Engineer: The target is the HTH-type transcriptional repressor AseR from Actinomycetota, possibly shown as a single domain.

Target sequence: MATTLHVTDITASAVACCAPLVKEPMTQVDAEKVATTLKALADPARLRLLSIVAASQDQEACVCDLIEPIGLSQPTVSHHLRVLTQAGFLSRSKRGTWAYYRLQPDALAAVTTLLSI

Starting nanobody, numbered sequentially along the chain shown: QVQLQESGGGSVQAGGSLRLSCVASGSIGTILATDWYRQAPGKQRELVAGIESEGLPIYGDFVKGRFTISRDNAKNTVYLQMDSLKPEDTAVYYCAAEVFSPEEGWLDYWGHGTQVTVSS

Folding the sequences together gives this model.
């Protein structure tokens, strides 16, 4: 189901990182995009958030279920989720009065492909 | 419930500047982030800039360096200073806020938009 969402630009950034490192030298532009993407994963709270969402039913979680396990304030959880969403690892939707975050497996697969030897 | 009101749009010649304002009012919980988006006719809505309650601003790749987002918490106002405007910046600019309250949830609110027109 398609909704009018704000994350189109973020998804395009994640797609740019699909080529394996061993195939050919990375351009400067691609290195910058890949580095931004990898930096989004380089944080303990973000790795924990991502793992909780990935382990949830349908790989989707309500933000209401993310706050307590992480033990951080609402603004801090919001910040981390925005970083992950902007890097293309999560998508955001609303159901009723709550935000839901769903894992984007294509973004993780792109990182896995990049790092394959 | 939160209302967002944009102002400061208008017409300007290329190379000029505009300052947009987004004022939040109403029954405000915690504003987690405020963003500016734009939409040109026939194009998808795209992020221009965002500012969180804590942390550094973010910018869309195409507007970074020419625009500056800032916040005045005393006035519940977020500003977008737009310098070195180009005809390609012509669009409706929307303010959006991510808000949390224990009673209402985790919601997005949108303003009605303000037109920016840049002529060559």
């Amino acid at each position: 189901m398609a909704t009018t969402l704000h994350v189109t630009d973020i998804t395009a950034s994640a797609v740019a990182c699909c080529a394996p490192l061993v195939k050919e030298p990375m351009t400067q532009v691609d290195a910058e995009k890949v580095a931004t993407t990898l930096k989004a994963l380089a944080d303990p709270a973000r790795l924990r958030l991502l793992s909780i969402v990935a382990a949830s039913q349908d790989q989707e979680a309500c933000v209401c279920d993310l706050i307590e396990p992480i033990g951080l304030s609402q603004p801090t959880v919001s910040h981390h989720l925005r970083v992950l969403t902007q890097a293309g690892f999560l998508s955001r939707s609303k159901r009723g009065t709550w935000a839901y975050y769903r894992l984007q497996p294509d973004a993780l697969a792109a990182v896995t492909t990049l790092l394959s030897i | 419930q939160v209302q967002l009101q944009e102002s400061g749009g208008g017409s300007v010649q290329a190379g000029g500047s505009l300052r947009l304002s987004c004022v939040a009012s109403g029954s405000i919980g915690t504003i987690l982030a405020t963003d500016w988006y734009r939409q040109a006719p026939g194009k998808q809505r795209e992020l221009v800039a965002g500012i969180e309650s804590e942390g550094l601003p973010i910018y869309g790749d195409f507007v970074k360096g020419r625009f500056t987002i800032s916040r005045d918490n005393a006035k519940n106002t977020v500003y977008l200073q737009m310098d070195s405007l180009k005809p390609e910046d012509t669009a409706v600019y929307y303010c959006a806020a991510e808000v949390f309250s224990p009673e209402e949830g985790w919601l997005d609110y949108w303003g009605h938009g303000t037109q920016v027109t840049v002529s060559s």

Analyst: Every structure and binding effect discussed here comes from computation; none has been measured in a laboratory.

Engineer: The first step is Phe100Ile/Gly105Ser, both in CDR3. Phe100 packs against the target's Gln74 and Trp98, while Gly105 only grazes Thr97 and Trp98. Is the interaction with the target likely to be reinforced?

Analyst: No, it is likely undermined, so the starting design remains the baseline. Ile100 still meets Gln74 but loses Trp98, and Ser105 finds no lasting contact. The modelled pose also shifts: the binder's Trp106 gives up its paired backbone hydrogen bonds with Thr97, and Leu32 leaves Gln74 and Ser78. One plausible factor is that isoleucine has no aromatic ring to set against Trp98.

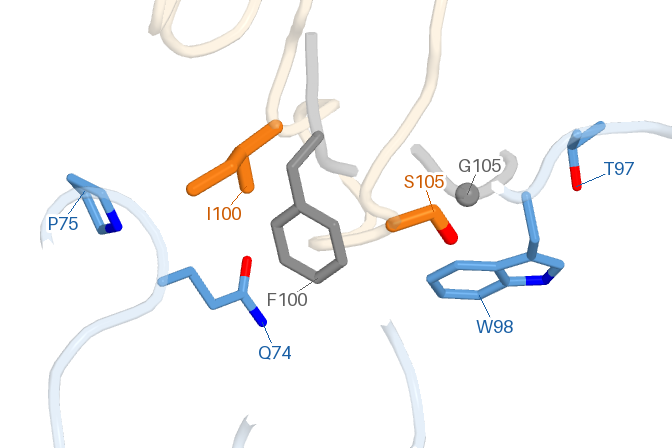
Close-up of Phe100Ile/Gly105Ser, with the old side chains in gray, the new ones in orange and the target's Gln74, Pro75, Thr97 and Trp98 in blue. Throughout, dashed lines are the polar contacts of just the one model drawn; a bond that most other predictions lack is treated as absent in the text.

Engineer: Next comes Ala33Thr/Leu107Met. Ala33, in CDR1, packs on the target's Arg82; Leu107, in CDR3, packs on Thr97. Which is predicted to bind more tightly, this variant or the baseline?

Analyst: The baseline, by a large predicted margin. The model gives no trustworthy placement for the variant, so its new contacts can't be read. Both replacements are modest in size, and nothing in the contacts explains so large a drop or says which mutation matters more.

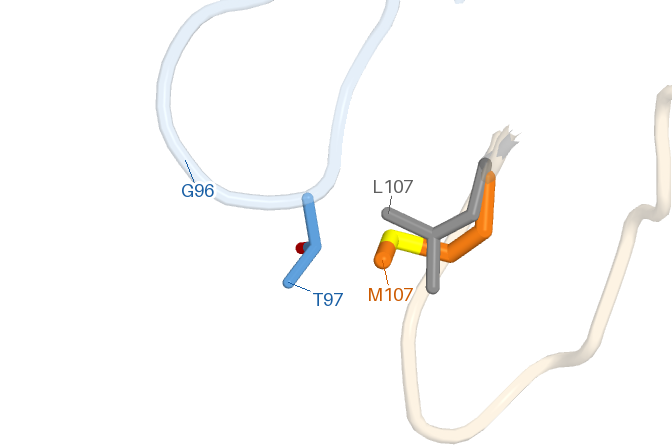
Close-up of Leu107Met, the variant laid onto the earlier design's pose, with the target's Gly96 and Thr97.

Engineer: Now Thr30Asn/Gly105Leu. Thr30, in CDR1, brushes the target's Pro75, and Gly105 sits lightly against Thr97 and Trp98. Has predicted binding improved over the baseline?

Analyst: No, it has declined severely, and the baseline is unchanged. Again the variant has no dependable modelled pose. Neither original residue holds much of the target, so the contacts leave this loss unexplained.

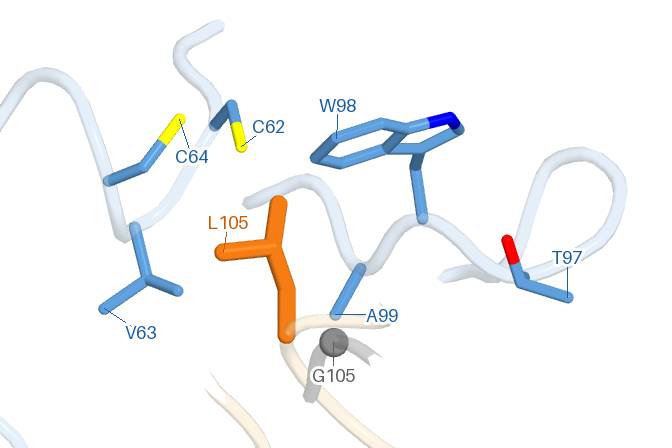
Close-up of Gly105Leu, with the target's Cys62, Val63, Cys64, Thr97, Trp98 and Ala99.

Engineer: This step returns to two earlier positions with Ala33Leu/Leu107Ile. The starting contacts are the same: Ala33 on the target's Arg82, Leu107 on Thr97. Does predicted binding rise?

Analyst: No, it falls a long way, and neither mutation is kept. The model can't place this variant reliably either. Leu107 has now been replaced by two other oily side chains, each time alongside a change at Ala33, so its own contribution stays hidden. The contacts offer no clear reason.

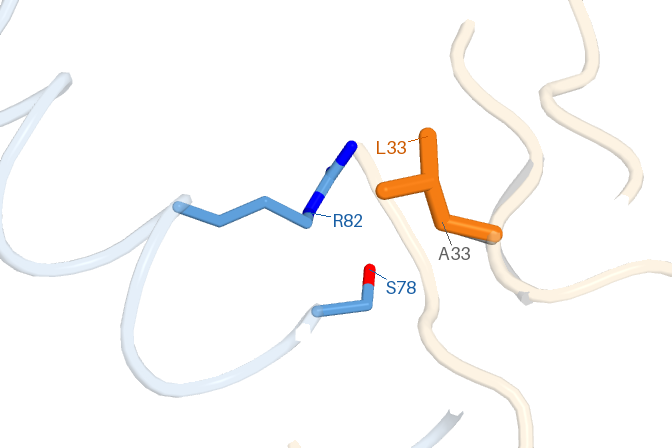
Close-up of Ala33Leu, the variant laid onto the earlier design's pose, with the target's Ser78 and Arg82.

Engineer: Phe100Leu/Asp108Ala changes CDR3 at two points. Phe100 packs on the target's Gln74 and Trp98, and Asp108 forms a salt bridge with Arg92. Is the variant worth pursuing for binding?

Analyst: No, it is expected to bind far worse. No firm pose emerges, so the new contacts are unknown. A likely contributor is the loss of negative charge at 108, since alanine cannot pair with the positive Arg92. Phe100Leu changes at the same time, though, so the blame can't be assigned.

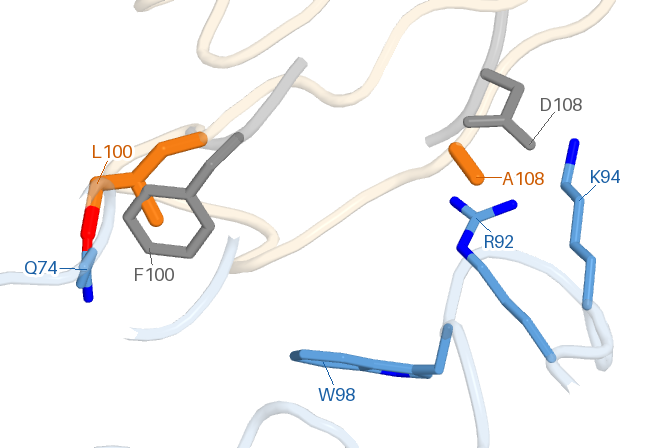
Close-up of Asp108Ala/Phe100Leu, with the target's Gln74, Arg92, Lys94 and Trp98.

Engineer: Three mutations arrive together: Leu32Lys/Ala33Gln/Glu104Arg. In CDR1, Leu32 packs on the target's Gln74, Pro75 and Ser78, and Ala33 on Arg82. In CDR3, Glu104 makes a hydrogen bond to Thr97 through its backbone. Is the interaction likely to be reinforced?

Analyst: No, likely badly undermined, and the starting design is still the baseline. The prediction doesn't settle on a usable arrangement. Leu32Lys swaps an oily side chain for a charged one, but with three simultaneous changes the cause remains open.

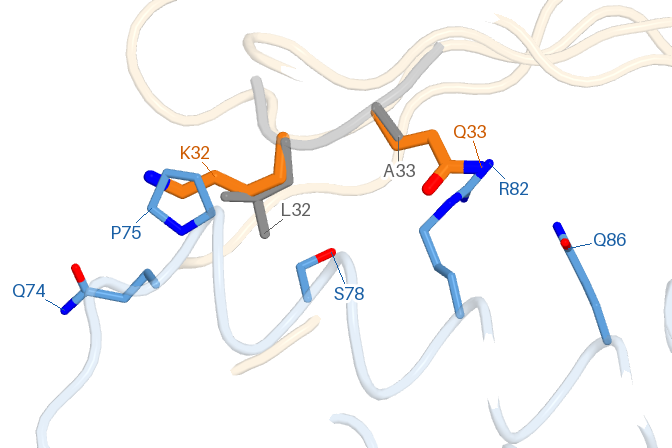
Close-up of Leu32Lys/Ala33Gln, the variant laid onto the earlier design's pose, with the target's Gln74, Pro75, Ser78, Arg82 and Gln86.

Engineer: Another triple: Glu52Asp/Leu56Tyr/Glu103Arg. Glu52, in CDR2, hydrogen-bonds to the target's His79, packs on His79 and Arg82, and forms a salt bridge with Arg82. Leu56, also in CDR2, and Glu103, in CDR3, have no steady contact. Which is predicted to bind more tightly?

Analyst: The variant, so all three mutations carry forward into a new baseline. Asp52 keeps the hydrogen bond and the packing but not the salt bridge. Tyr56 now packs on His79 and Val83, while Arg103 still touches nothing steadily. In the shifted pose, the binder's Glu54 reaches His79 and Ile58 reaches Gln86, though Glu98 loses its hydrogen bond to Ser78. Tyr56's aromatic ring may well help by covering a surface that Leu56 left alone, but the three effects aren't separated.

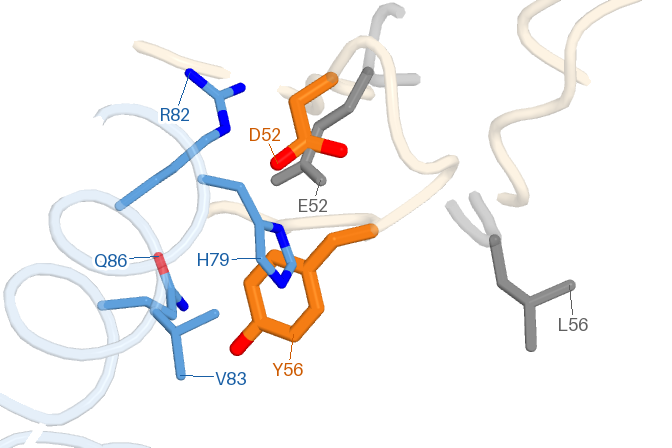
Close-up of Glu52Asp/Leu56Tyr, with the target's His79, Arg82, Val83 and Gln86.

Engineer: On that baseline, consider Phe100Tyr/Trp106His in CDR3. Phe100 now packs only on the target's Gln74. Trp106 packs on Val63, Gln74 and Trp98, and its backbone hydrogen-bonds to Lys94 and pairs with Thr97. Has predicted binding improved?

Analyst: Yes, it has improved, and both mutations join the baseline. Tyr100 touches Gln74 and Trp98. His106 packs on Val63 and Ala99 and keeps the paired backbone bonds with Thr97. The pose moves again. A reasonable inference is that an aromatic residue at 100 suits Trp98, but the share owed to His106 is unknown.

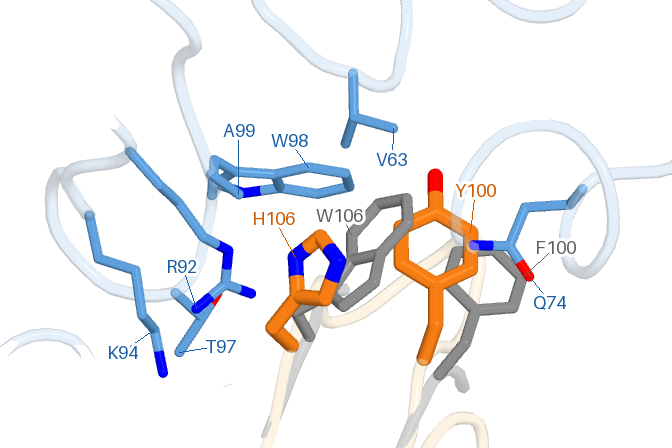
Close-up of Trp106His/Phe100Tyr, with the target's Val63, Gln74, Arg92, Lys94, Thr97, Trp98 and Ala99.

Engineer: Ala33Tyr/Glu104Arg revisits two positions. In the current baseline Ala33 only skims the target's Arg82, and Glu104 hydrogen-bonds to Thr97 through its backbone. Does predicted binding rise?

Analyst: Yes, it rises, and the baseline now includes Tyr33 and Arg104. Tyr33's side chain hydrogen-bonds to the backbone of Ser78 and packs on Ser78 and Arg82. Arg104 retains the backbone bond to Thr97, while Asp52 loses its packing on Arg82. Tyrosine combines a broad ring with a polar hydroxyl, which probably helps here, though Arg104 arrives in the same step.

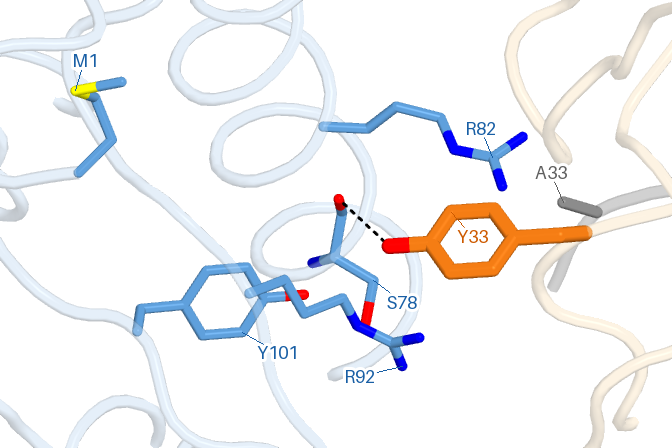
Close-up of Ala33Tyr, with the target's Met1, Ser78, Arg82, Arg92 and Tyr101.

Engineer: Now Glu54Phe/Pro102Lys. Glu54, in CDR2, packs on the target's His79; Pro102, in CDR3, lightly meets Trp98. Is this worth pursuing for binding?

Analyst: Not for binding, which is predicted to be about unchanged, so the baseline stays as it was. Phe54 spreads over Pro75, Thr76 and His79, and Lys102 still just grazes Trp98. The wider contact brings no predicted gain, and the contacts don't show why.

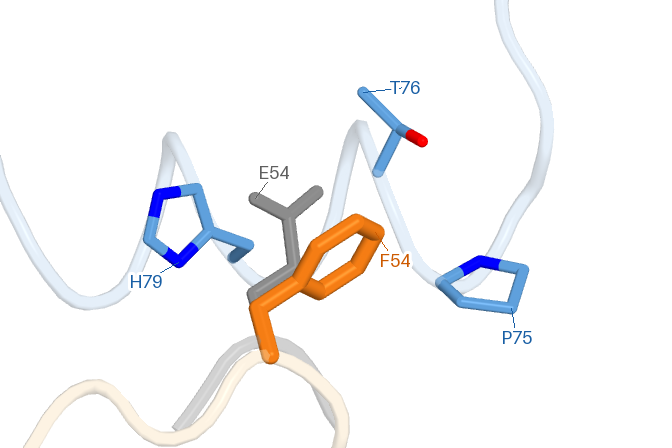
Close-up of Glu54Phe, with the target's Pro75, Thr76 and His79.

Engineer: The next step is Asp35Thr/Tyr100His/Pro102Tyr. Asp35, in CDR1, forms a salt bridge with the target's Arg82. Tyr100 packs on Gln74 and Trp98, and Pro102 sits at the edge of Trp98. Is the interaction likely to be reinforced?

Analyst: No, likely undermined by a wide margin. The variant's placement is too uncertain to read, and the baseline holds. Threonine is neutral, so it cannot replace Asp35's charge pairing with Arg82. That is a credible part of the loss, but two other changes accompany it.

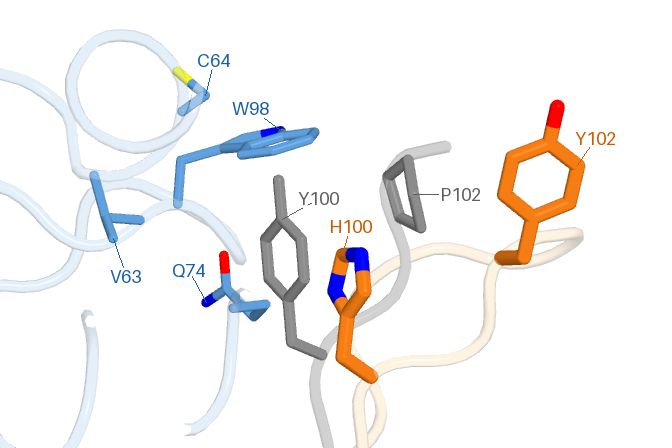
Close-up of Tyr100His/Pro102Tyr, the variant laid onto the earlier design's pose, with the target's Val63, Cys64, Gln74 and Trp98.

Engineer: Asp52Glu/Tyr56Leu restores two starting residues in CDR2. Asp52 hydrogen-bonds to and packs on the target's His79, and Tyr56 packs on His79, Arg82 and Val83. Which is predicted to bind more tightly?

Analyst: The baseline, by far. No secure pose is available for the variant. Leucine has no aromatic ring to replace Tyr56's, which probably costs some contact with the target's helix. The result suggests the Asp52 and Tyr56 pair matters in this design, without dividing the effect between them.

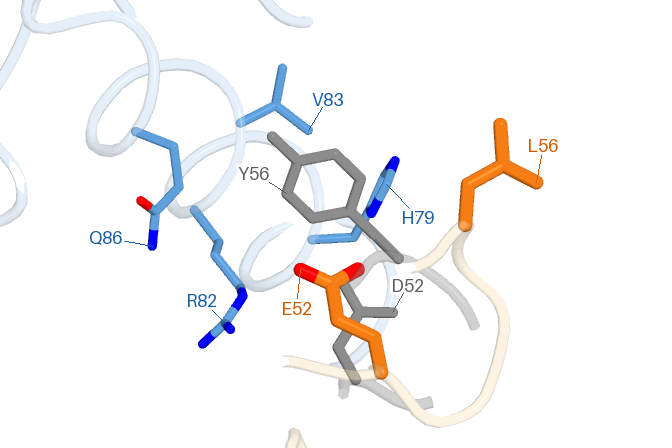
Close-up of Asp52Glu/Tyr56Leu, with the target's His79, Arg82, Val83 and Gln86.

Engineer: Gly50Trp/Glu98Trp introduces two large side chains. Gly50, in CDR2, barely reaches the target's Arg82, whereas Glu98, in CDR3, forms a salt bridge with Arg92. Has predicted binding improved?

Analyst: No, it has declined heavily, and the baseline is retained. The modelled complex is unreliable, so any contacts made by the tryptophans are unknown. Neutral Trp98 in the binder cannot supply the negative charge that Glu98 offers Arg92. Gly50Trp may contribute too.

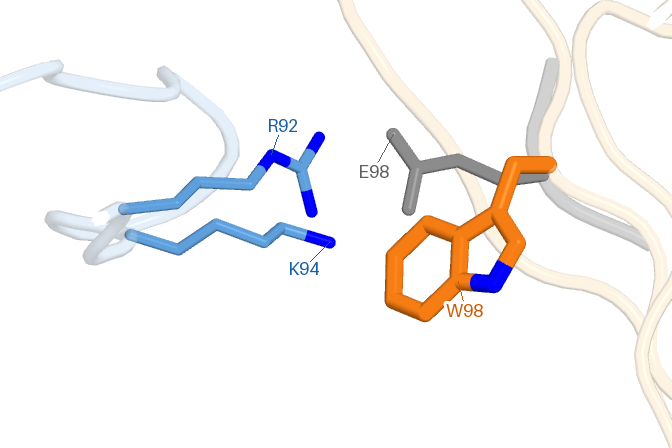
Close-up of Glu98Trp, the variant laid onto the earlier design's pose, with the target's Arg92 and Lys94.

Engineer: Take Tyr100Phe/Gly105Gln. Tyr100 packs on the target's Gln74 and Trp98, and Gly105 lies lightly against Thr97 and Trp98. Does predicted binding rise?

Analyst: No, it stays roughly flat, and neither mutation is adopted. Phe100 keeps Gln74 but not Trp98. Gln105 hydrogen-bonds to Thr97 and packs on Thr97 and Trp98. Elsewhere, the binder's Thr30 gains Pro75, while Arg104 loses its backbone bond to Thr97. These gains and losses may roughly cancel.

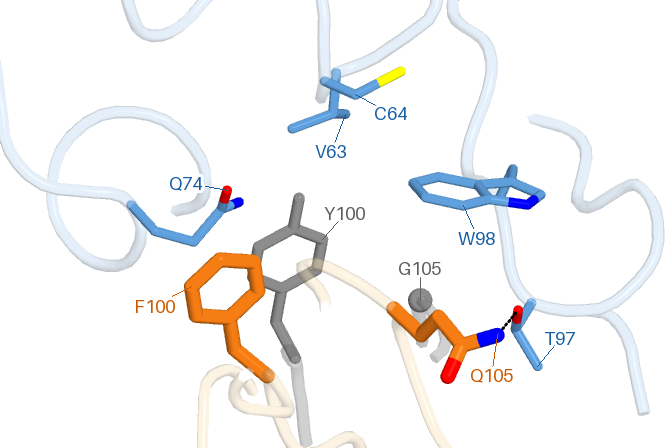
Close-up of Tyr100Phe/Gly105Gln, with the target's Val63, Cys64, Gln74, Thr97 and Trp98.

Engineer: Tyr56Asn/Tyr100Leu removes two aromatic residues. Tyr56 covers the target's His79, Arg82 and Val83; Tyr100 covers Gln74 and Trp98. Is it worth pursuing for binding?

Analyst: No, it is predicted to bind far worse. Asn56 retains only His79. Leu100 does make contacts, packing on Val63, Gln74 and Trp98 with a backbone hydrogen bond to Gln74, and Tyr59's backbone gains one to Gln86. However, Tyr33 loses its bond to and packing on Ser78, and Asp52 no longer packs on His79. Asparagine's small polar side chain likely can't cover what Tyr56's ring does.

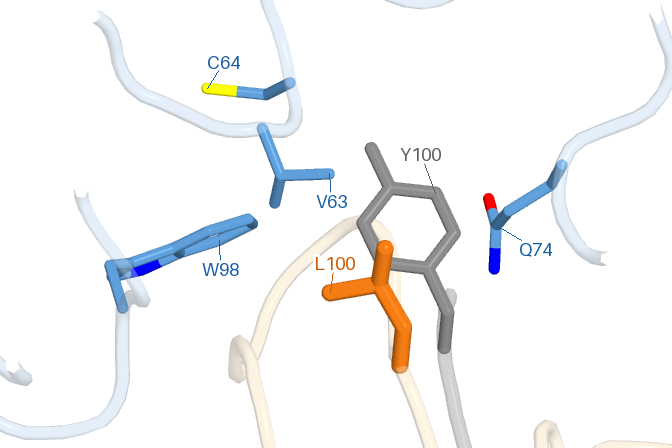
Close-up of Tyr100Leu, with the target's Val63, Cys64, Gln74 and Trp98.

Engineer: Now Tyr33Ile/Asp108Asn. Tyr33's side chain hydrogen-bonds to the backbone of the target's Ser78 and packs on Ser78 and Arg82. Asp108 currently forms a salt bridge with Lys94. Is the interaction likely to be reinforced?

Analyst: No, likely undermined, so the baseline doesn't move. Ile33 keeps only Arg82. Asn108 hydrogen-bonds to Lys94 and gains packing and several hydrogen bonds at Thr97, but the pose shifts, His106 loses its backbone bond to Lys94 and Leu107 leaves Thr97. Asparagine is neutral, so its new bonds may not make up for the lost charge pairing.

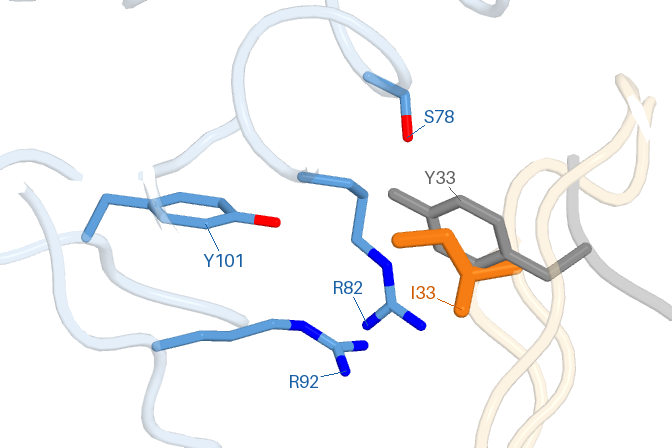
Close-up of Tyr33Ile, with the target's Ser78, Arg82, Arg92 and Tyr101.

Engineer: Consider Asp35Tyr/Arg104Ser. Asp35 is in a salt bridge with the target's Arg82, and Arg104's backbone hydrogen-bonds to Thr97. Which is predicted to bind more tightly?

Analyst: The baseline, by a large margin. Tyr35 still hydrogen-bonds to and packs on Arg82, and Ser104 preserves the backbone bond. The pose shifts, though, costing His106 its bond to Lys94, Leu107 its contact with Thr97 and Asp108 its salt bridge with Lys94. Contact with Arg82 apparently isn't enough without Asp35's negative charge, although Arg104Ser may also play a part.

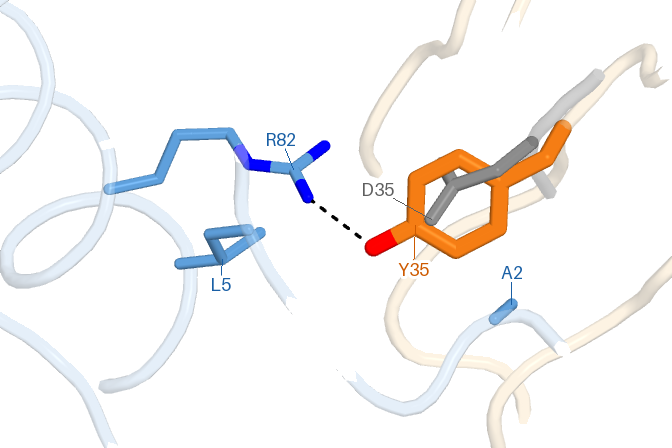
Close-up of Asp35Tyr, with the target's Ala2, Leu5 and Arg82.

Engineer: Leu32Phe/Asp35His changes CDR1. Leu32 packs on the target's Gln74, Pro75 and Ser78, next to Asp35's salt bridge with Arg82. Has predicted binding improved?

Analyst: No, it has declined sharply, and both original residues stay. The variant yields no pose worth interpreting. Histidine cannot provide the negative charge that Arg82 meets in Asp35, a likely factor. Whether phenylalanine also fits poorly at 32 can't be isolated.

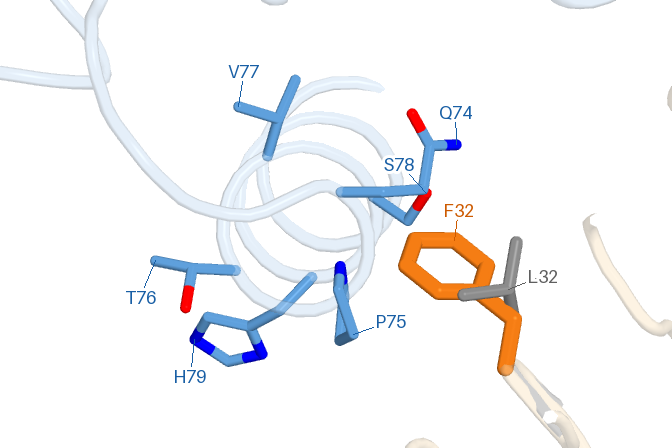
Close-up of Leu32Phe, the variant laid onto the earlier design's pose, with the target's Gln74, Pro75, Thr76, Val77, Ser78 and His79.

Engineer: Ile58Tyr/Tyr59Ser/Tyr100Phe spans CDR2 and CDR3. Ile58 packs on the target's Arg82 and Gln86, Tyr59 grazes Gln86, and Tyr100 packs on Gln74 and Trp98. Does predicted binding rise?

Analyst: No, it falls far below the baseline. Oddly, all three new residues keep the contacts of the old ones. The visible loss is elsewhere: Asp35's salt bridge with Arg82 disappears. That fits the drop, but the contacts don't show which mutation causes it.

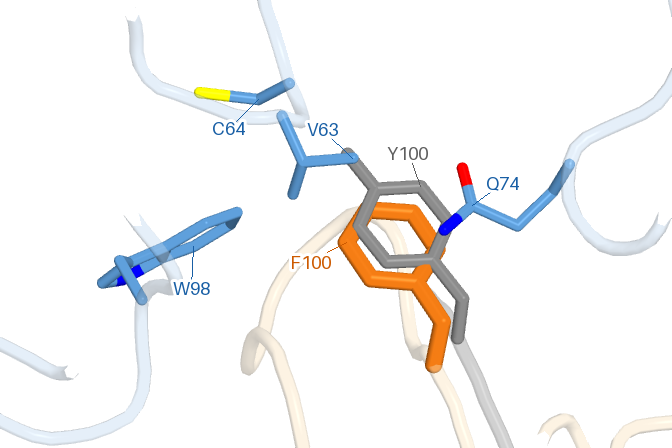
Close-up of Tyr100Phe, with the target's Val63, Cys64, Gln74 and Trp98.

Engineer: Which design comes out best overall?

Analyst: The baseline set by Ala33Tyr/Glu104Arg. It also carries Glu52Asp, Leu56Tyr, Glu103Arg, Phe100Tyr and Trp106His, and is predicted to bind far better than the starting design.

Final design: QVQLQESGGGSVQAGGSLRLSCVASGSIGTILYTDWYRQAPGKQRELVAGIDSEGYPIYGDFVKGRFTISRDNAKNTVYLQMDSLKPEDTAVYYCAAEVYSPRRGHLDYWGHGTQVTVSS

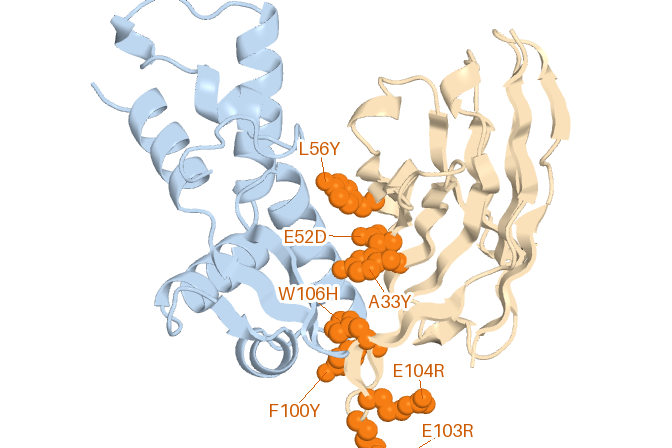
The whole final complex, with the target in pale blue, the binder in pale orange and the side chains that differ from the start as orange spheres.

Engineer: What does this target want from a binder?

Analyst: The predictions favor negative charge facing the target's arginines and lysine. Asp35 meets Arg82, Glu98 meets Arg92 and Asp108 meets Lys94. Every step that neutralizes one of them is predicted to lose, though always with other changes present.

They also favor aromatic side chains at three positions. Tyr56 covers His79, Arg82 and Val83; Leu and Asn there both accompany large losses. Tyr33 serves Ser78 and Arg82, where Thr, Leu, Gln and Ile all appear in losing steps. At 100, Tyr or Phe looks preferable to Ile, Leu or His beside Gln74 and Trp98, and the hydroxyl seems dispensable in at least one setting.

Keep Leu32 against Gln74, Pro75 and Ser78, and Leu107 against Thr97, since no tested replacement does well, even if none is tested alone. Asp52 pairs well with Tyr56 beside His79. His106 and Arg104 belong to the best design, and both use their backbones to hold Thr97, but their side chains' separate value is unproven.

Avoid trading away charge for bulk, and don't count contacts as success: Phe54 touches more of the target without any predicted gain.